Biochemist: The target is a DUF4177 domain-containing protein from Actinomycetota: MQRYTYKVVEVREKLLGGKMSGDKLEKLLNDHAEDGWQLKAITSAEVKGRVGPGGVDGLLVTFERPVQ

The starting binder is a nanobody: QVQLVESGGGLVQAGGSLRLSCAVSGRTFSVDVSGWFRQAPGKEREFVAGIYWDSGSTYVADSAKGRFTISRDNAKNSVYLQMDSLKPEDTALYYCAATDYKESHISPSPRLWLYWGQGTQVTVSS

The predicted pose of the binder on its target:
């Protein structure tokens, strides 16, 4: 069976609003695809912020790529 | 707006050491990962080392393991590359780079890094 390796990207809420947020997500997906990473899942989640307590709303973007 | 400014490059003899600095300015809350790349003439830009701002966890390319150390100072918004046991093949233009999203492992692909400095030249003579 083909095995896969996975990469998860945490995207904070500040990158998610409006048309500009959609453009950034599209760029993220396409840039990873150029490196052979295929989108597997996008999940809404509370992700860790860099400043302050707790996390912020955002996305976990999971990519997969064949091993070898 | 994020800006990256490298310093500390120069001419050094083989076996010597240099410490590169990268000042990260602007809206730094958007920067999750910083790192160093290098490019020798006629070659592709190559990953050297990366660091997560939150945890301080690092990843160093095989060509630099044991010789180069990446670190960061949250208070000074700066990233450093300590380069020891330098070799002539380390001669390159060294770039600081950053991204505003956090990957589960640091990518060696330049395509996945959003912000770049102008570079600082490191020249290692034999």

Where do they meet?

Structural biologist: With residues numbered sequentially along each chain, the binder's CDR3 pairs with a target strand at Val8 and Glu10 and reaches the helix bearing Leu28, Asp31, His32 and Asp35. CDR1 meets target Arg12 and the loop around Arg50. All the structures and outcomes here are computed, not measured. Each variant is compared with the reference, the best design so far.

Biochemist: Take Y101F with S107L, both in CDR3. Binder Tyr101 rests on target Val9, Leu28 and His32, while binder Ser107 grazes target Lys7 and Asp35. Is that a gain or a loss for binding?

Structural biologist: Seemingly a loss, with no reliable pose predicted. The tyrosine hydroxyl may matter, or leucine may suit its charged neighbours poorly.

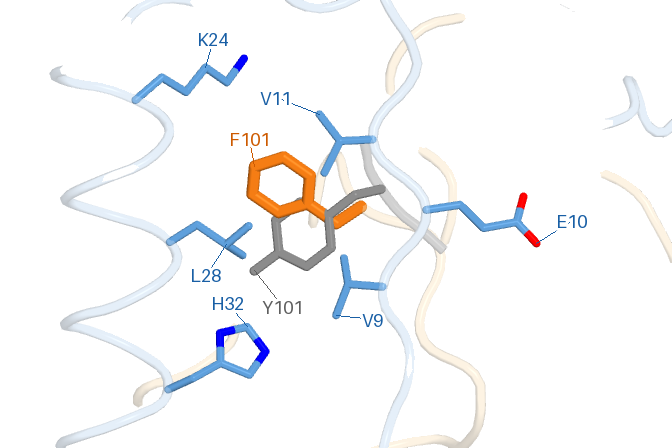
Y101F near target Val9, Leu28 and His32, with the old side chain gray, the new one orange and target residues blue. In every panel, a dashed line is a polar contact in that particular model; some don't hold up in repeat predictions, and the text doesn't count them.

Biochemist: Binder Ser104 hydrogen-bonds to target Val8 through both backbone and side chain, and binder Leu112 lies against target Asp31 and His32. What would you expect from S104T with L112D?

Structural biologist: Expect weaker binding, likely. The binder's placement becomes uncertain. Aspartate could be repelled by the acidic helix, and threonine's branch could crowd the paired strands.

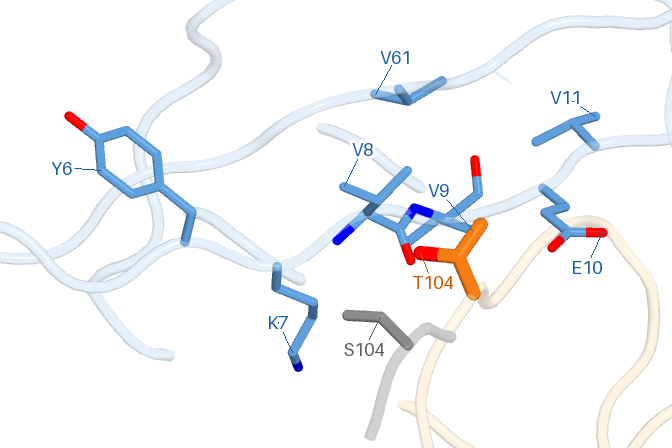
S104T overlaid on the reference pose, near target Lys7, Val8 and Val9.

Biochemist: At those same strand and helix contacts, is S104M with L112T an improvement or a regression?

Structural biologist: A predicted regression, without a dependable pose. Methionine lacks serine's hydroxyl and threonine offers less nonpolar surface than leucine, so either could be responsible.

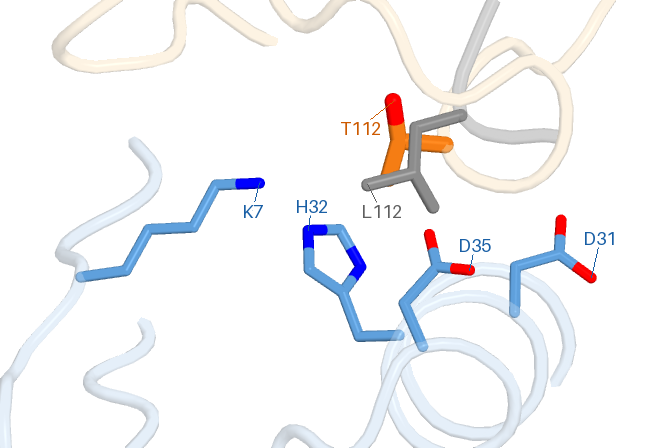
L112T beside target Asp31, His32 and Asp35.

Biochemist: In CDR1, Asp32 forms a salt bridge with target Arg12. Is D32N, together with S104A opposite target Val8, a gain or a loss?

Structural biologist: A loss, the prediction suggests, and no clear binding mode emerges. Alanine is too small to crowd anything, which hints that the serine hydroxyl matters, though D32N may contribute.

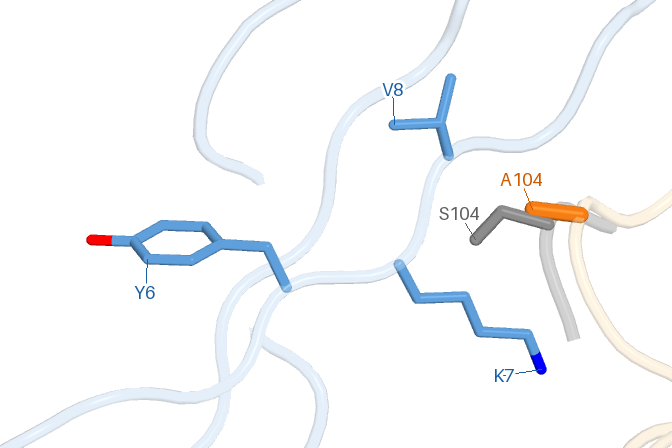
S104A beside target Tyr6, Lys7 and Val8.

Biochemist: Binder Lys102 pairs its backbone with target Glu10, binder Ser109 hydrogen-bonds to target Asp35, and binder Leu114 brushes target Lys27. What should K102S, S109R and L114A do?

Structural biologist: Expect binding to weaken, with the pose unresolved. Serine may give up the long side chain's packing on Glu10, and arginine may not fit where a small residue reaches Asp35.

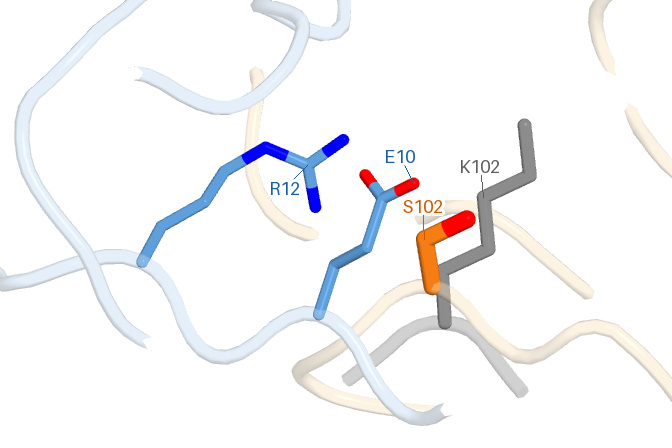
K102S near target Glu10 and Arg12.

Biochemist: D32L changes the partner of target Arg12, and L112M the residue on target Asp31 and His32. Improvement or regression?

Structural biologist: Neither; it is predicted to perform on par, so the reference stays. Binder Leu32 lies against target Arg12 and Arg50, and binder Met112 against target His32 and Asp35. Framework Asn77 gains a hydrogen bond to target Arg50. These contacts may offset the lost salt bridge.

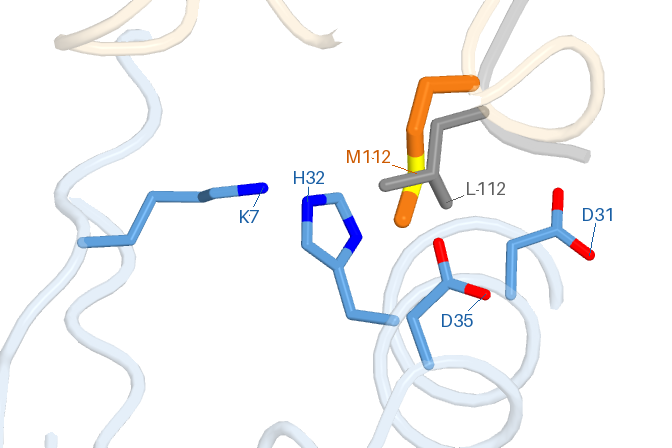
L112M among target Lys7, Asp31, His32 and Asp35.

Biochemist: Is S107Y with L112S a gain or a loss? Binder Ser107 only skims target Lys7 and Asp35, while Leu112 covers part of the target helix.

Structural biologist: Seemingly a loss, as the prediction cannot place the binder reliably. Serine probably sacrifices packing on the helix, and tyrosine may be too bulky at 107.

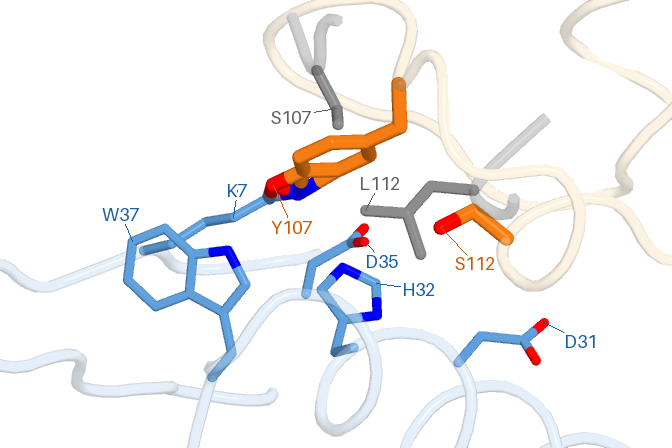
S107Y and L112S near target Lys7, His32, Asp35 and Trp37.

Biochemist: Binder Arg111 lies along target Asp31 and Glu34 and forms a salt bridge with Asp35. What would you expect from R111Y, plus S104T at the strand pairing?

Structural biologist: Expect weaker binding, probably, with no trustworthy pose. Tyrosine removes a positive charge facing three acids, a plausible cost, but S104T also appears in an earlier losing variant.

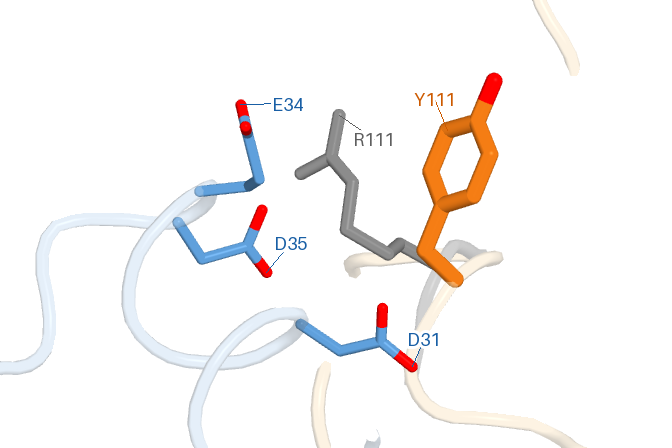
R111Y overlaid on the reference pose, by target Asp31, Glu34 and Asp35.

Biochemist: Binder Glu103 makes a salt bridge with target Lys7 and a hydrogen bond to His32. Is E103D, with K102Y at target Glu10 and R111I at the acidic helix, an improvement or a regression?

Structural biologist: A computed regression, again without a settled pose. Removing two positive charges beside target acids may hurt, though I cannot separate that from shortening residue 103.

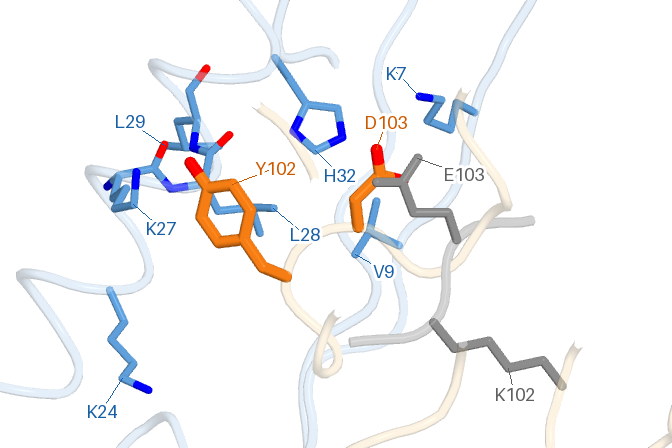
K102Y and E103D overlaid on the reference pose, with target Lys7, Val9, Leu28 and His32.

Biochemist: Binder Thr28 has a backbone hydrogen bond to target Arg50, and binder Ser107 sits just within reach of target Lys7 and Asp35. Is T28W with S107E a gain or a loss?

Structural biologist: A predicted gain, and it becomes the reference. Binder Trp28 keeps the backbone bond, and Glu107 forms a salt bridge with target Lys7, despite the like charge of Asp35 nearby. Binder Tyr101 also reaches target Val11. The new charge pair may explain it, but tryptophan could share the credit.

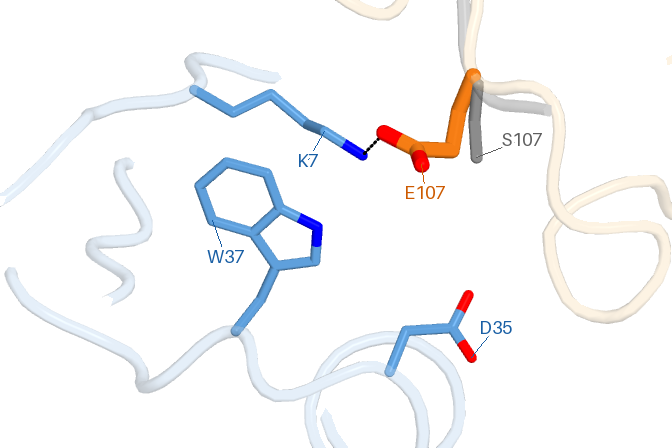
S107E beside target Lys7, Asp35 and Trp37.

Biochemist: Now binder Phe29 grazes target Arg12, Lys14 and Arg50, binder Ser30 has a backbone bond to Arg12, and Ser55 in CDR2 makes no steady contact. What do you expect from F29D, S30Y and S55T?

Structural biologist: Expect roughly unchanged binding, so these are not kept. Binder Tyr30 retains the bond and adds packing against target Lys14 and Leu15, while binder Asp29 touches little and Thr55 stays clear. The contacts don't explain why the extra packing brings no gain.

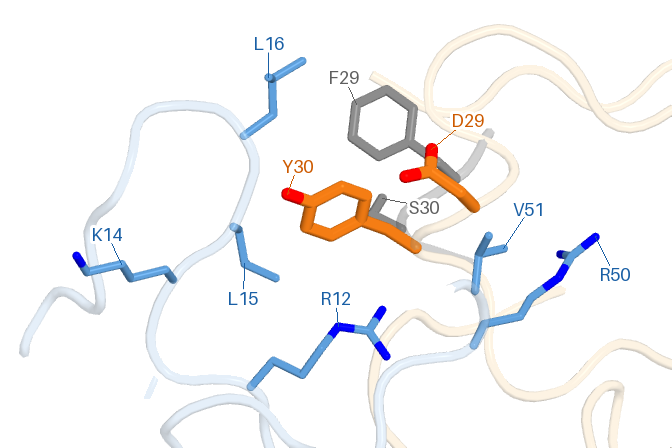
S30Y and F29D near target Arg12, Lys14, Leu15 and Arg50.

Biochemist: Consider F29D at that lightly engaged position, with K102R and E103P. Binder Lys102 pairs with target Glu10, and binder Glu103 holds target Lys7 and His32. Improvement or regression?

Structural biologist: A large predicted improvement, and all three enter the reference. Binder Arg102 keeps the backbone bond and packing with Glu10. Binder Pro103 and Asp29 make only glancing contacts, and the backbone bonds from binder Trp28 and Ser30 disappear, so contacts alone don't account for it. Proline may stiffen CDR3 in a shape suited to strand pairing, but no variant isolates it.

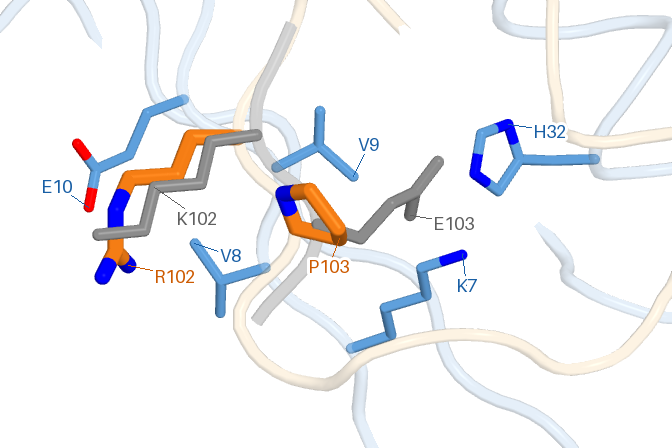
K102R and E103P along target Lys7 to Glu10, near His32.

Biochemist: Binder Asp32 still pairs with target Arg12, and binder Pro103 skims target Lys7, Val8 and Val9. Is D32K with P103I a gain or a loss?

Structural biologist: Seemingly a large loss, with no credible pose predicted. Lysine probably repels Arg12, and isoleucine would release any backbone restraint that proline supplies.

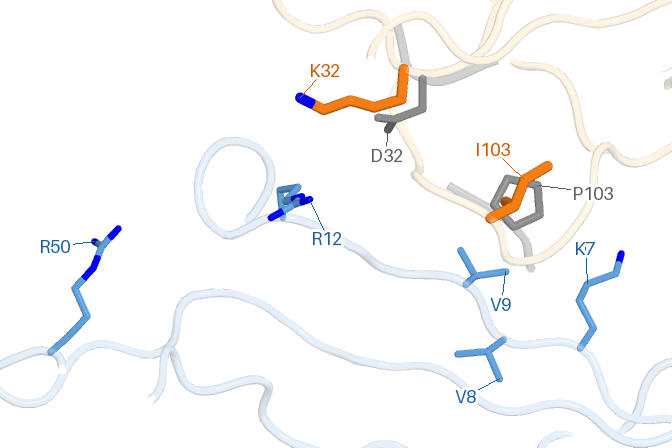
P103I and D32K with target Lys7, Val8, Val9, Arg12 and Arg50.

Biochemist: What would you expect from S30Y with D32L? Binder Ser30 now only brushes target Arg12 and Lys14, and binder Asp32 has its salt bridge.

Structural biologist: Expect stronger binding, probably; this becomes the reference. Binder Tyr30 rests on target Leu15, and binder Leu32 on target Arg12 and Arg50. Backbone bonds link binder Asp29 and Tyr30 to Arg12, while binder Trp28 bonds to and lies against Arg50. CDR1 seems to fit more closely around the arginines, whose long side chains offer packing surface as well as charge. Both changes appear earlier in neutral variants, so their value may depend on their companions.

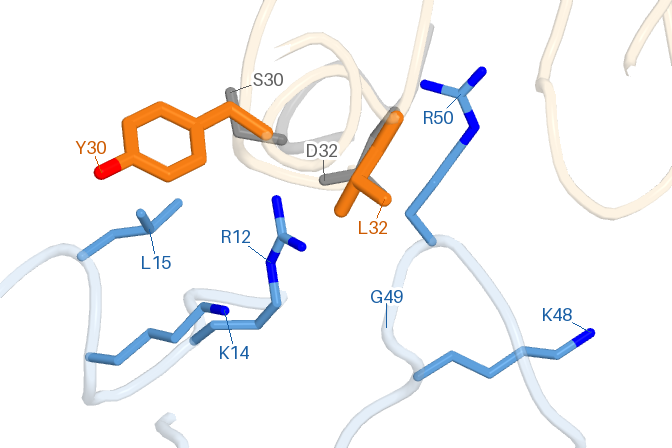
D32L and S30Y among target Arg12, Lys14, Leu15 and Arg50.

Biochemist: Y30M changes that contact with target Leu15, P103L the proline skimming the target strand, and S104R the serine bonded to target Val8. Improvement or regression?

Structural biologist: A large computed regression, leaving the pose undetermined. Losing both proline's rigidity and serine's hydroxyl could disrupt the strand pairing, and methionine may replace the aromatic ring poorly.

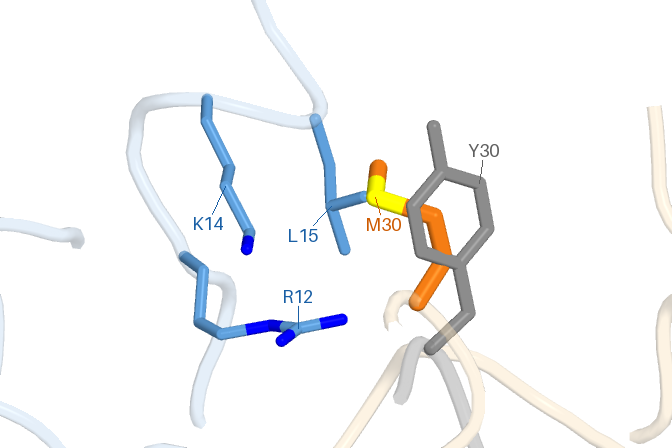
Y30M near target Arg12, Lys14 and Leu15.

Biochemist: Binder Asp100 has a backbone bond to target Arg12, touches Leu15 and forms a salt bridge with Lys24. Binder Glu107 now lies against target Lys7 and hydrogen-bonds to Trp37. Is D100W with E107M a gain or a loss?

Structural biologist: A large predicted loss. Binder Trp100 spreads over target Val11, Leu15, Leu16, Lys24 and Leu28, and binder Met107 stays on target Lys7. But the salt bridge and both hydrogen bonds vanish, as does the packing of binder Ser104 on target Val8. More hydrophobic contact apparently cannot replace those polar interactions.

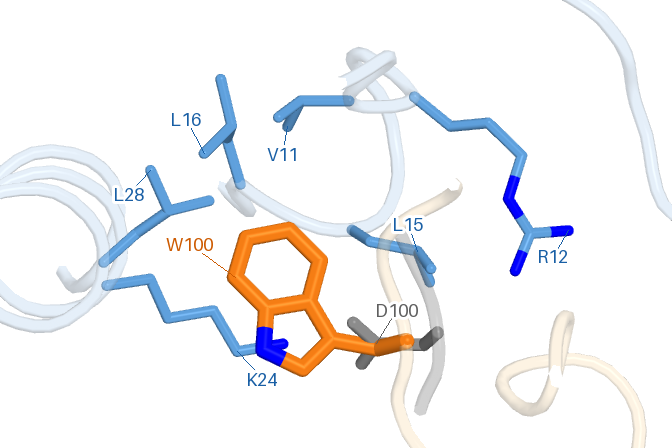
D100W among target Val11, Leu15, Leu16, Lys24 and Leu28.

Biochemist: Binder Tyr30 contacts target Arg12 and Leu15, while binder His105 and Glu107 both meet target Lys7 and Trp37. What would Y30S, H105D and E107S do?

Structural biologist: Expect weaker binding, likely. Binder Ser30 keeps its backbone bond but leaves Leu15, and binder Asp105 and Ser107 hardly reach Lys7. Binder Asp100 also loses its bond to Arg12. The smaller side chains probably leave both patches uncovered.

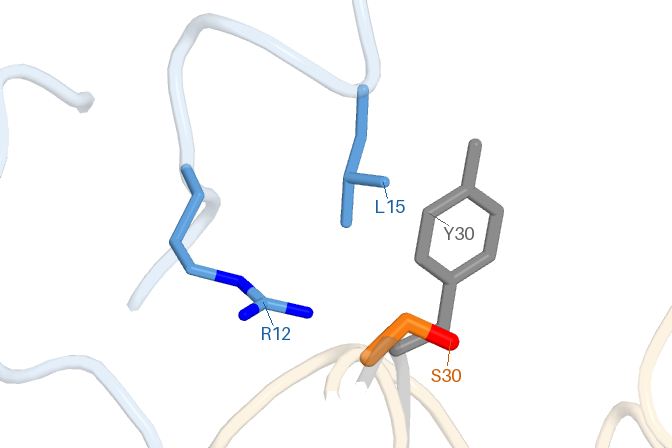
Y30S beside target Arg12 and Leu15.

Biochemist: Which design is best overall?

Structural biologist: The one carrying T28W, F29D, S30Y, D32L, K102R, E103P and S107E: QVQLVESGGGLVQAGGSLRLSCAVSGRWDYVLVSGWFRQAPGKEREFVAGIYWDSGSTYVADSAKGRFTISRDNAKNSVYLQMDSLKPEDTALYYCAATDYRPSHIEPSPRLWLYWGQGTQVTVSS

It is predicted to bind far better than the starting nanobody, with moderate confidence in the modelled interface.

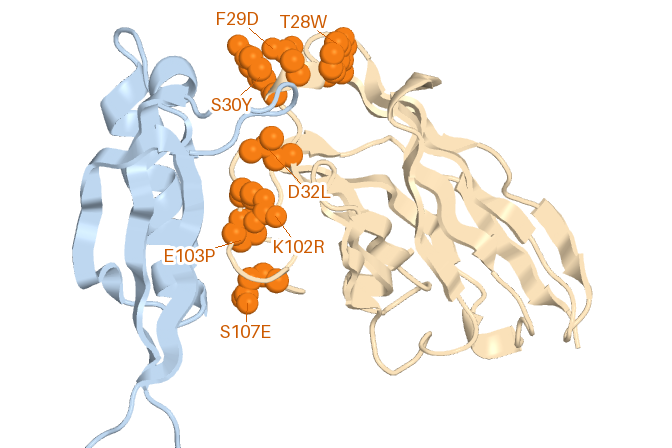
The final complex, with the target pale blue, the binder pale orange and side chains that differ from the start as orange spheres.

Biochemist: What does this target want from a binder?

Structural biologist: The predictions favor a CDR3 that pairs with the target strand at Val8 and Glu10, using a long basic residue at 102, proline at 103 and serine at 104. Around that core, they favor binder Tyr101 on target Val9, Leu28 and His32, binder Asp100 opposite target Lys24, and binder His105 and Glu107 at target Lys7 and Trp37. The acidic helix suits the binder's small polar Ser109, positive Arg111 and a nonpolar residue at 112.

In CDR1, they favor aromatics at 28 and 30, against target Arg50 and Leu15 respectively, and leucine at 32 against target Arg12 and Arg50. Binder Asp29 pairs with target Lys14 in the final model.

They argue against replacing binder Ser104, putting short polar residues at 112, removing the charge at 111, placing a positive charge at 32, or trading the polar contacts at 100 and 107 for hydrophobic bulk. Every variant combines changes, so each of these preferences remains an inference.